# Side chains at the edge of a bacterial formyltransferase

The surface covered by this binder consisted of a few strands and the loops around them, where tyrosines and aliphatic side chains lay among histidines, serines and charged residues. It belonged to a bacterial protein annotated as phosphoribosylglycinamide formyltransferase, and the binder was a helical miniprotein of 81 residues.

Target sequence: MQTSEEELLRERVNTRCLSLPEAQVERPSGLHSTFLVRGKKFAYYLVDHHGDGRITVCARVAPGEQYRLAAEDPGRFFVPSYIGPRGWAGYYLDGADVDWDVVERLVADSYLMAAPKRLAAQLRRP

Starting binder: SSALREAADYLEIVQEDDDNDILHKILSDIEIELEKISDTGGISSILKEAEEALKEARKNPTKENIETLIELLKELIKKLQ

Modelled complex:
């Protein structure tokens, strides 16, 4: 059963990801969400995926950046299992003082890596 | 948290990933974790079913085969708690 906090966090992440051109969402288990553009994944919304009760967003970052971010701010960033070595950083969404500007930047930057050039151009400049 | 639970959860999360390397790593880890489980009478049937589903998913990683494996792993994990 989803909590009220989880539902609000899910909707907030959905808003950020689905505002990007042609972004789509899939929910394979009903708890987690996968965000795609033209079939390429650019973000995950994950609930308790490490058995720790945490709610997270994961996004692709520049190679190696996931380790730097997790080392510099381990209370917020982490390196997800399996996908982390492939260039994904995780960000914890539960708890106080979440920086939603950071979340927005994470998902937008990942989208730019995944999207075709024509769609990426829409995001950068009108 | 157990290694099997984590691998099964990631299998569900990334099952549609075009990157076969991640999928194969997850399936390999699941195989390792299943081999660690003692075959007691209460879980013998579900363990054997999960092992067969894993074999099929490794041979032919279709959406159907992966989903079958995920369901069996969830059932097995419940019985182990």
């Amino acid at each position: 059963m989803q909590t009220s906090e989880e539902e609000l966090l899910r909707e907030r992440v959905n808003t950020r990801c689905l505002s990007l051109p042609e972004a789509q969402v899939e929910r394979p288990s009903g708890l987690h969400s996968t965000f795609l553009v033209r079939g390429k994944k650019f973000a995950y919304y994950l609930v308790d995926h490490h058995g720790d009760g945490r709610i997270t967003v994961c996004a692709r970052v520049a190679p190696g950046e996931q380790y730097r971010l997790a080392a510099e701010d381990p209370g917020r960033f982490f390196v997800p299992s399996y996908i982390g070595p492939r260039g994904w950083a995780g960000y914890y969404l539960d708890g106080a003082d979440v920086d939603w500007d950071v979340v927005e930047r994470l998902v937008a930057d990942s989208y730019l890596m995944a999207a075709p050039k024509r769609l990426a151009a829409q995001l950068r400049r009108p | 948290s157990s290694a099997l639970r984590e691998a099964a959860d990631y299998l569900e999360i990334v099952q549609e990933d075009d990157d076969n390397d991640i999928l194969h790593k997850i399936l390999s880890d699941i195989e390792i974790e299943l081999e660690k489980i003692s075959d007691t009478g209460g879980i013998s049937s579900i363990l054997k079913e999960a092992e067969e589903a894993l074999k099929e998913a490794r041979k032919n990683p279709t959406k159907e085969n992966i989903e079958t494996l995920i369901e069996l792993l969830k059932e097995l994990i419940k019985k182990l708690q």

All structures and binding outcomes here were computed from models, and none was measured. Each variant carried one or two swaps and was compared with the template, the best design up to that point.

## Where the first two helices met the target

The first variant was p.Ile22Leu, in the binder's second helix, where isoleucine rested against target Arg86. Given this swap, the binder was predicted to bind better, and it became the template. Leucine kept Arg86 and also reached target Tyr82, while the binder's first helix gained contacts with target Leu46, Ser81 and Tyr82. Branching farther from the backbone probably let leucine span the arginine and the ring.

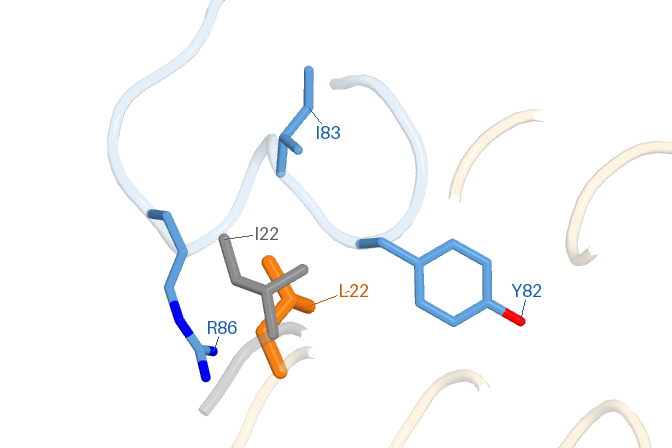
The p.Ile22Leu swap near target Tyr82, Ile83 and Arg86, with the old side chain gray, the new one orange and target residues blue. Here and below, any dashes link polar atoms that lie close in one sampled model; the discussion ignores those that don't recur across predictions.

Next came p.Ala7Leu, at a first-helix alanine that touched target Tyr82. Predicted affinity fell relative to the template. Leucine found no partner beyond the same tyrosine, and binder Glu6 stopped packing against target Ser81. The space may have suited only a small side chain.

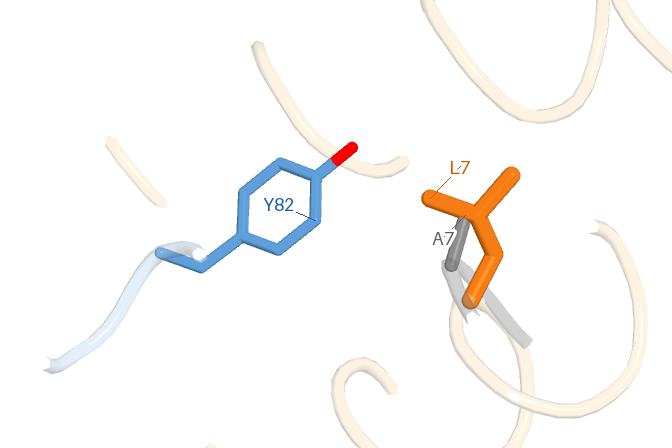
The p.Ala7Leu swap beside target Tyr82.

## Charges along the first helix and the following loop

In p.Arg5Glu/p.Glu16Arg, two binder charges were reversed. Arg5 had leaned on target His50 and hydrogen-bonded to it, while Glu16, in the loop, lay near the like-charged target Glu26. The modelled binder bound about as readily as before, so the template stayed. Glu5 only grazed His50, Arg16 only grazed target Lys41, and binder Ile13 and Asp17 lost their bonds to that lysine. Relief from repulsion may have offset the losses.

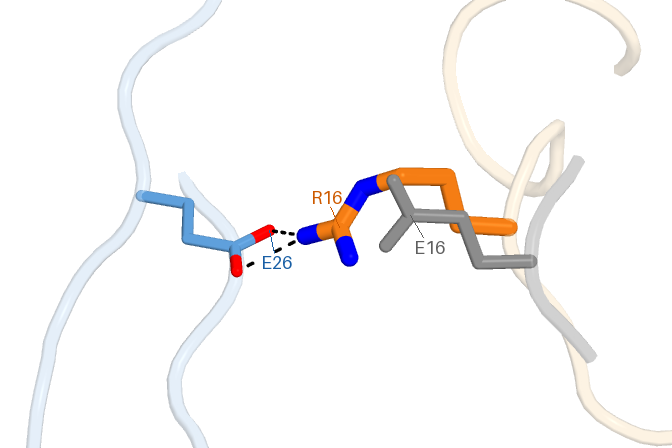
The p.Glu16Arg swap with target Glu26.

With p.Arg5Phe, the same arginine on target His50 gave way to a ring. This form was predicted to perform worse than the template. Phenylalanine settled on target His49 instead, and binder Tyr10 lost touch with target Leu46. Since glutamate had been tolerated in the paired swap, this position may have preferred a polar side chain.

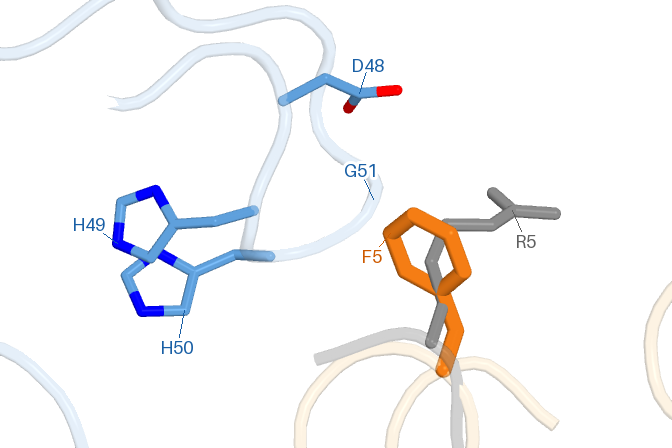
The p.Arg5Phe swap near target Asp48, His49 and His50.

The p.Asp19Glu swap lengthened a binder loop residue that formed a salt bridge with target Arg86. The prediction was a worse binder. Glutamate kept the bridge and added packing on the arginine, and binder Asp9 gained contact with target His49, so the contacts did not explain the decline.

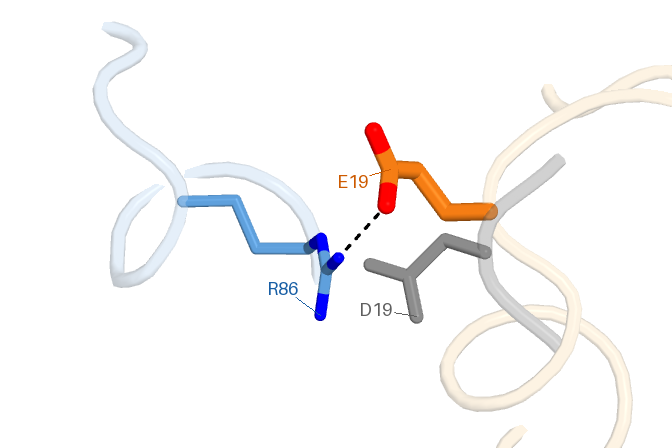
The p.Asp19Glu swap beside target Arg86.

Another variant, p.Asp19Ser, removed the charge facing target Arg86. With serine there, binding was expected to weaken. The salt bridge vanished, and serine hardly reached the arginine. Together, the two swaps suggested that this position needed both aspartate's charge and its short length.

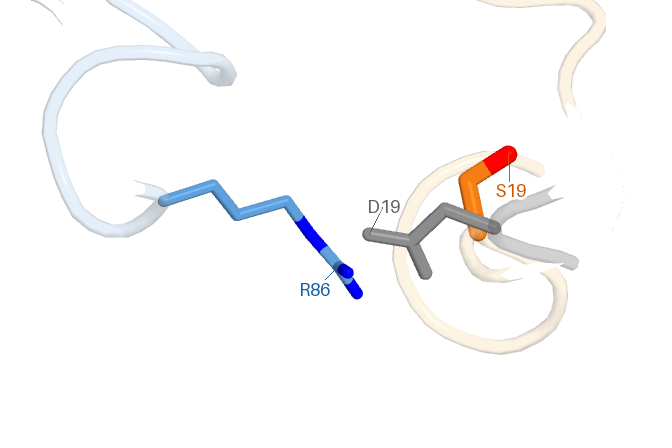
The p.Asp19Ser swap beside target Arg86.

## The first helix against the strands and loops

Binder Val14 only brushed target Lys41 and Ile83 before p.Val14Asn. The swap lowered the computed affinity. Asparagine made hydrogen bonds to target Lys41 and Tyr44, but these may not have repaid the cost of drawing a polar group out of water.

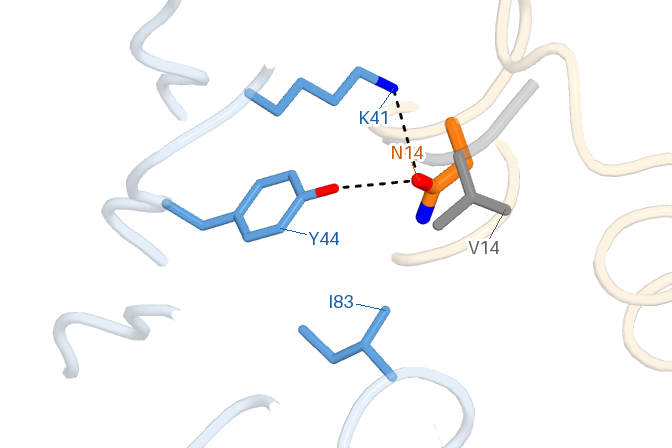
The p.Val14Asn swap among target Lys41, Tyr44 and Ile83.

The pair p.Tyr10Phe/p.Lys74Glu changed a central binder tyrosine, which lay against target Leu46, Ser81, Tyr82 and Ile83, and a fourth-helix lysine that skimmed target Ser29. Predicted binding stayed about the same, and neither swap was kept. Phenylalanine retained all but Ser81, while Glu74 had no lasting contact. The ring at position 10 probably mattered more than its hydroxyl.

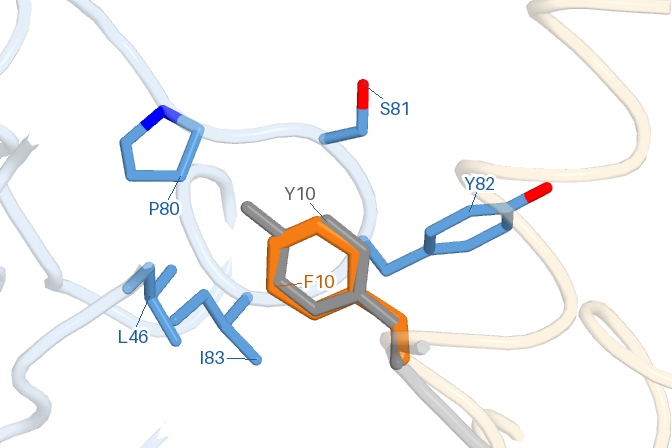
The p.Tyr10Phe swap among target Leu46, Ser81, Tyr82 and Ile83.

In p.Glu6Ile, the binder gave up a glutamate that packed against and hydrogen-bonded to target Ser81. This form was modelled on a par with the template, which remained in place. Isoleucine lay on target His50, binder Tyr10 also engaged His50, and binder Arg5 paired with target Asp48. Binder Ala7 and Tyr10 lost target Tyr82 and Leu46, respectively, so gains and losses may have cancelled.

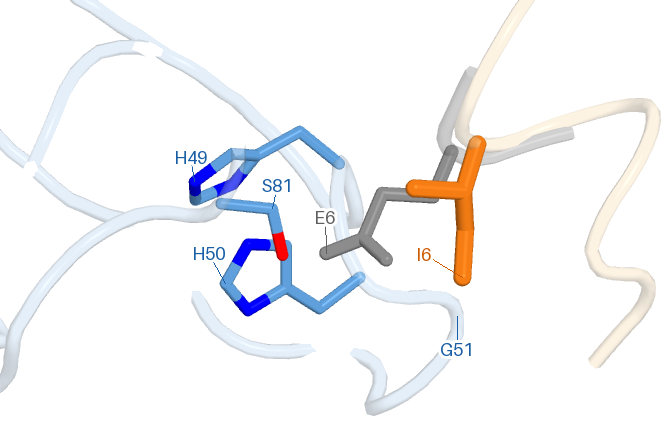
The p.Glu6Ile swap near target His50 and Ser81.

The p.Glu12Gln swap neutralized a binder residue in faint contact with target Pro28, Ser29 and His32. The model gave no real change in binding, and the swap was left behind. Glutamine was just as loosely placed, near target Arg27 and His32, suggesting that the charge contributed little in this template.

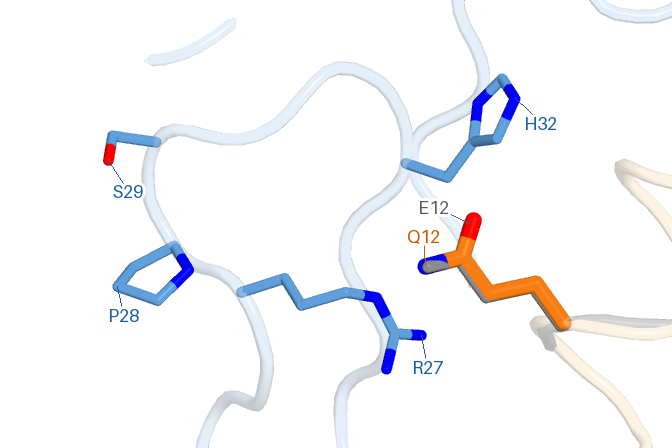
The p.Glu12Gln swap near target Arg27, Pro28, Ser29 and His32.

With p.Val14Glu, an acid replaced the binder valine that lightly touched target Lys41 and Ile83. The binder was predicted to hold the target less well. Glutamate formed a salt bridge with Lys41 and a hydrogen bond to target Tyr44. As with asparagine, attractive polar contacts accompanied a poorer result, hinting that the site was better left nonpolar.

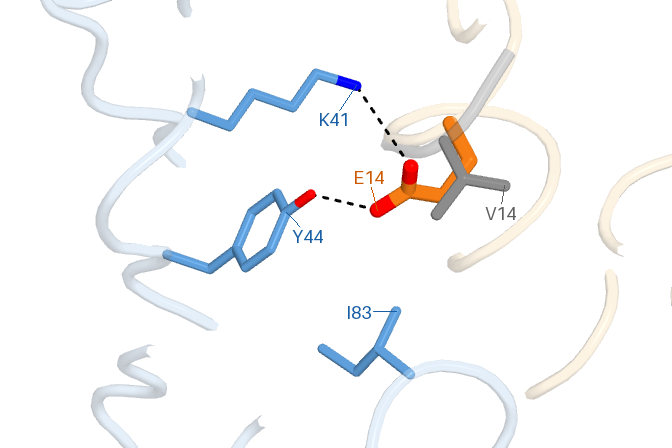
The p.Val14Glu swap among target Lys41, Tyr44 and Ile83.

## The binder's tip and loop

Two glycines arrived in p.Ser2Gly/p.Glu16Gly. Binder Ser2 had no regular partner, and binder Glu16 sat near the negative charge of target Glu26. Predicted affinity rose, and this variant became the template. Neither glycine held a steady contact, but binder Glu12 gained a hydrogen bond to the backbone of target Ser29, and binder Gln15 a backbone hydrogen bond with target Lys41. Lost repulsion and a more pliable loop were plausible causes, although neither swap was tested alone.

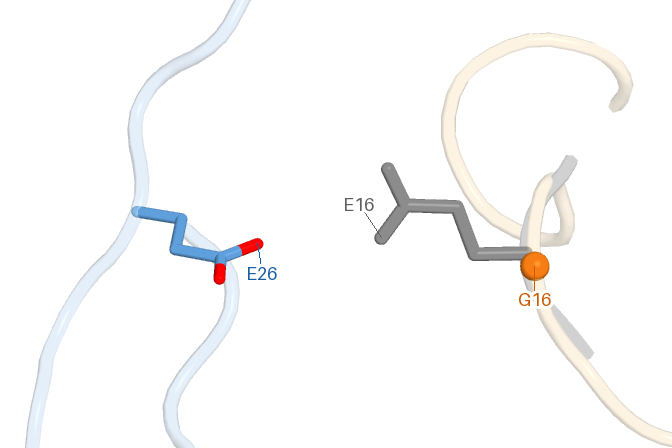
The p.Glu16Gly swap with target Glu26.

## Around the target's histidines and tyrosines

The variant p.Arg5Phe/p.Lys25Gly replaced a binder arginine, by now salt-bridged to target Asp48, and a second-helix lysine lying on target Tyr82. In the model, it bound less readily. Phenylalanine spread over target His49, His50 and Gly51, while glycine lost the tyrosine. The phenylalanine had already fared poorly alone, and glycine might also have loosened the helix, but their shares could not be separated.

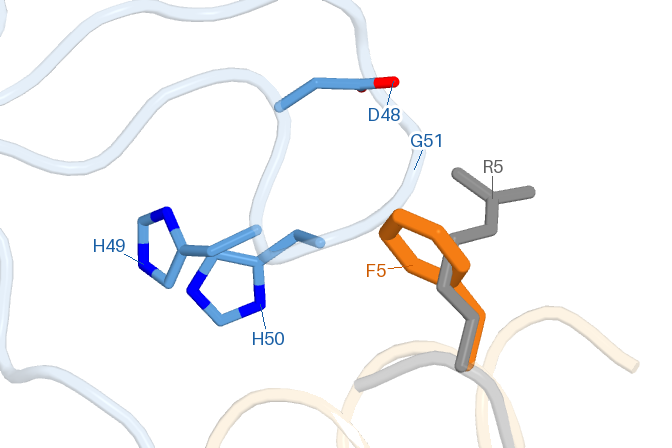
The p.Arg5Phe swap near target Asp48, His49, His50 and Gly51.

Both main helices changed in p.Ile13Trp/p.Ile26His. Binder Ile13 had nestled against target Tyr44 and Leu46, with a backbone hydrogen bond to target Lys41, and binder Ile26 had touched target Tyr82. This form was predicted to perform far worse than the template. The model could not place the binder reliably, so no new contacts could be read. Tryptophan may have been too bulky, histidine too polar, or both.

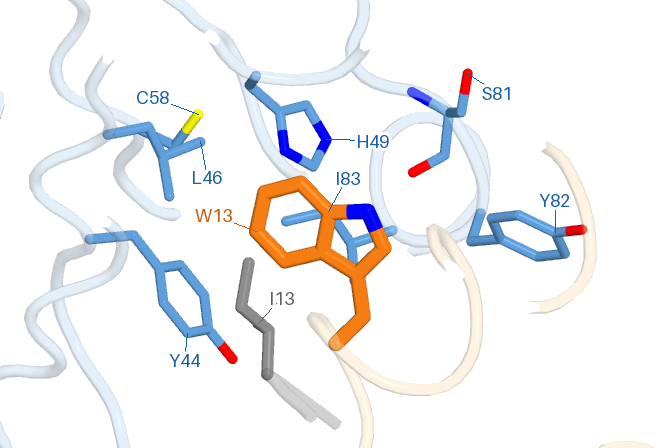
The p.Ile13Trp swap with target residues including Tyr44, Leu46 and Tyr82.

In p.Leu22Val/p.Asp29Glu, the binder exchanged the leucine spanning target Tyr82 and Arg86, and an aspartate that touched and hydrogen-bonded to Tyr82. The computed result was a worse binder. Valine kept both partners, but glutamate lost the hydrogen bond, and binder Lys25 came off the ring. Either swap could have disturbed the fit around the tyrosine.

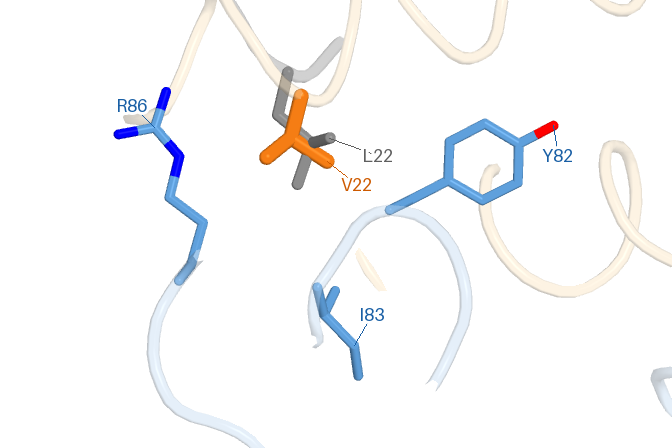
The p.Leu22Val swap near target Tyr82, Ile83 and Arg86.

The p.Glu6Thr swap shortened a binder glutamate that was now hydrogen-bonded to target His50 and Ser81. Binding was expected to be much the same, and the template was retained. Threonine made only glancing contact with these residues and target Tyr82. As the isoleucine variant had suggested, the glutamate's hydrogen bonds seemed dispensable.

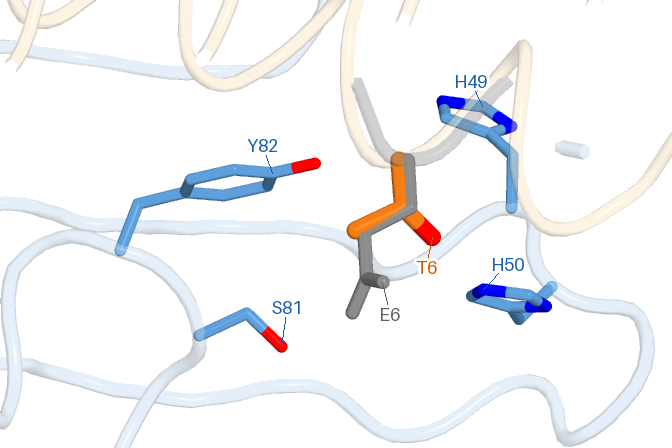
The p.Glu6Thr swap near target His50, Ser81 and Tyr82.

On its own, p.Leu22Val shortened the binder leucine lying across target Tyr82 and Arg86. Modelled affinity dropped below the template's. Valine touched only Arg86, and binder Asp9 lost its hydrogen bond to target His32. Valine and the original isoleucine both branch next to the backbone, and that shape probably fitted less well than leucine's.

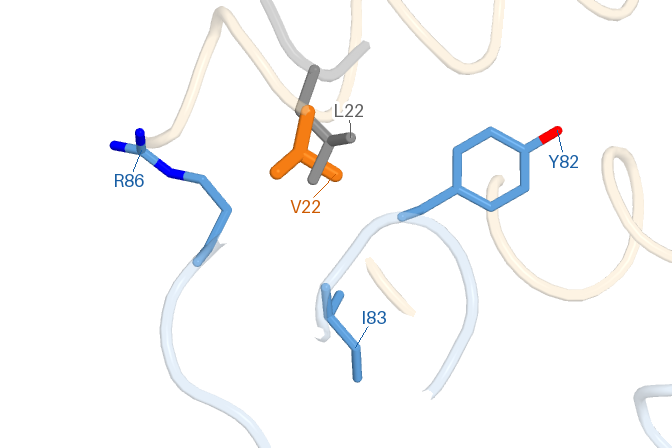
The p.Leu22Val swap beside target Tyr82 and Arg86.

## The interface as a whole

The best design carried p.Ser2Gly/p.Ile22Leu/p.Glu16Gly. It was predicted to bind far better than the starting binder, with a confidently modelled interface.

Final binder: SGALREAADYLEIVQGDDDNDLLHKILSDIEIELEKISDTGGISSILKEAEEALKEARKNPTKENIETLIELLKELIKKLQ

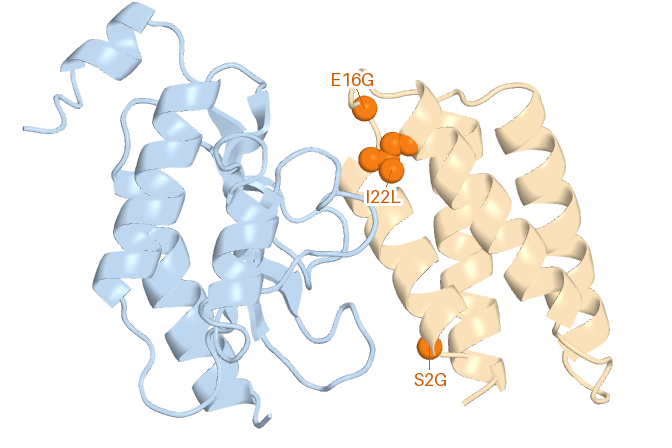
The final complex, with the target pale blue, the binder pale orange and the side chains that differ from the start as orange spheres.

The predictions favored a nonpolar center, with an aromatic ring at binder position 10 and Ile13 resting on target Tyr44 and Leu46. Target Tyr82 was surrounded by binder Tyr10, Leu22, Lys25, Ile26 and Asp29. Among these, the clearest preference was for leucine over isoleucine or valine at position 22, while the others changed only in paired swaps.

At the rim, the models favored a short acid at binder position 19 facing target Arg86, and arginine over phenylalanine at position 5. Glycines at positions 2 and 16 helped as a pair, with the loop lying against target Lys41. Positions 6 and 12 tolerated the swaps tried.

The computed results argued against extra bulk at binder position 7, asparagine or glutamate in place of Val14, and especially tryptophan at 13 combined with histidine at 26. They favored a close fit over simply adding hydrogen bonds or salt bridges.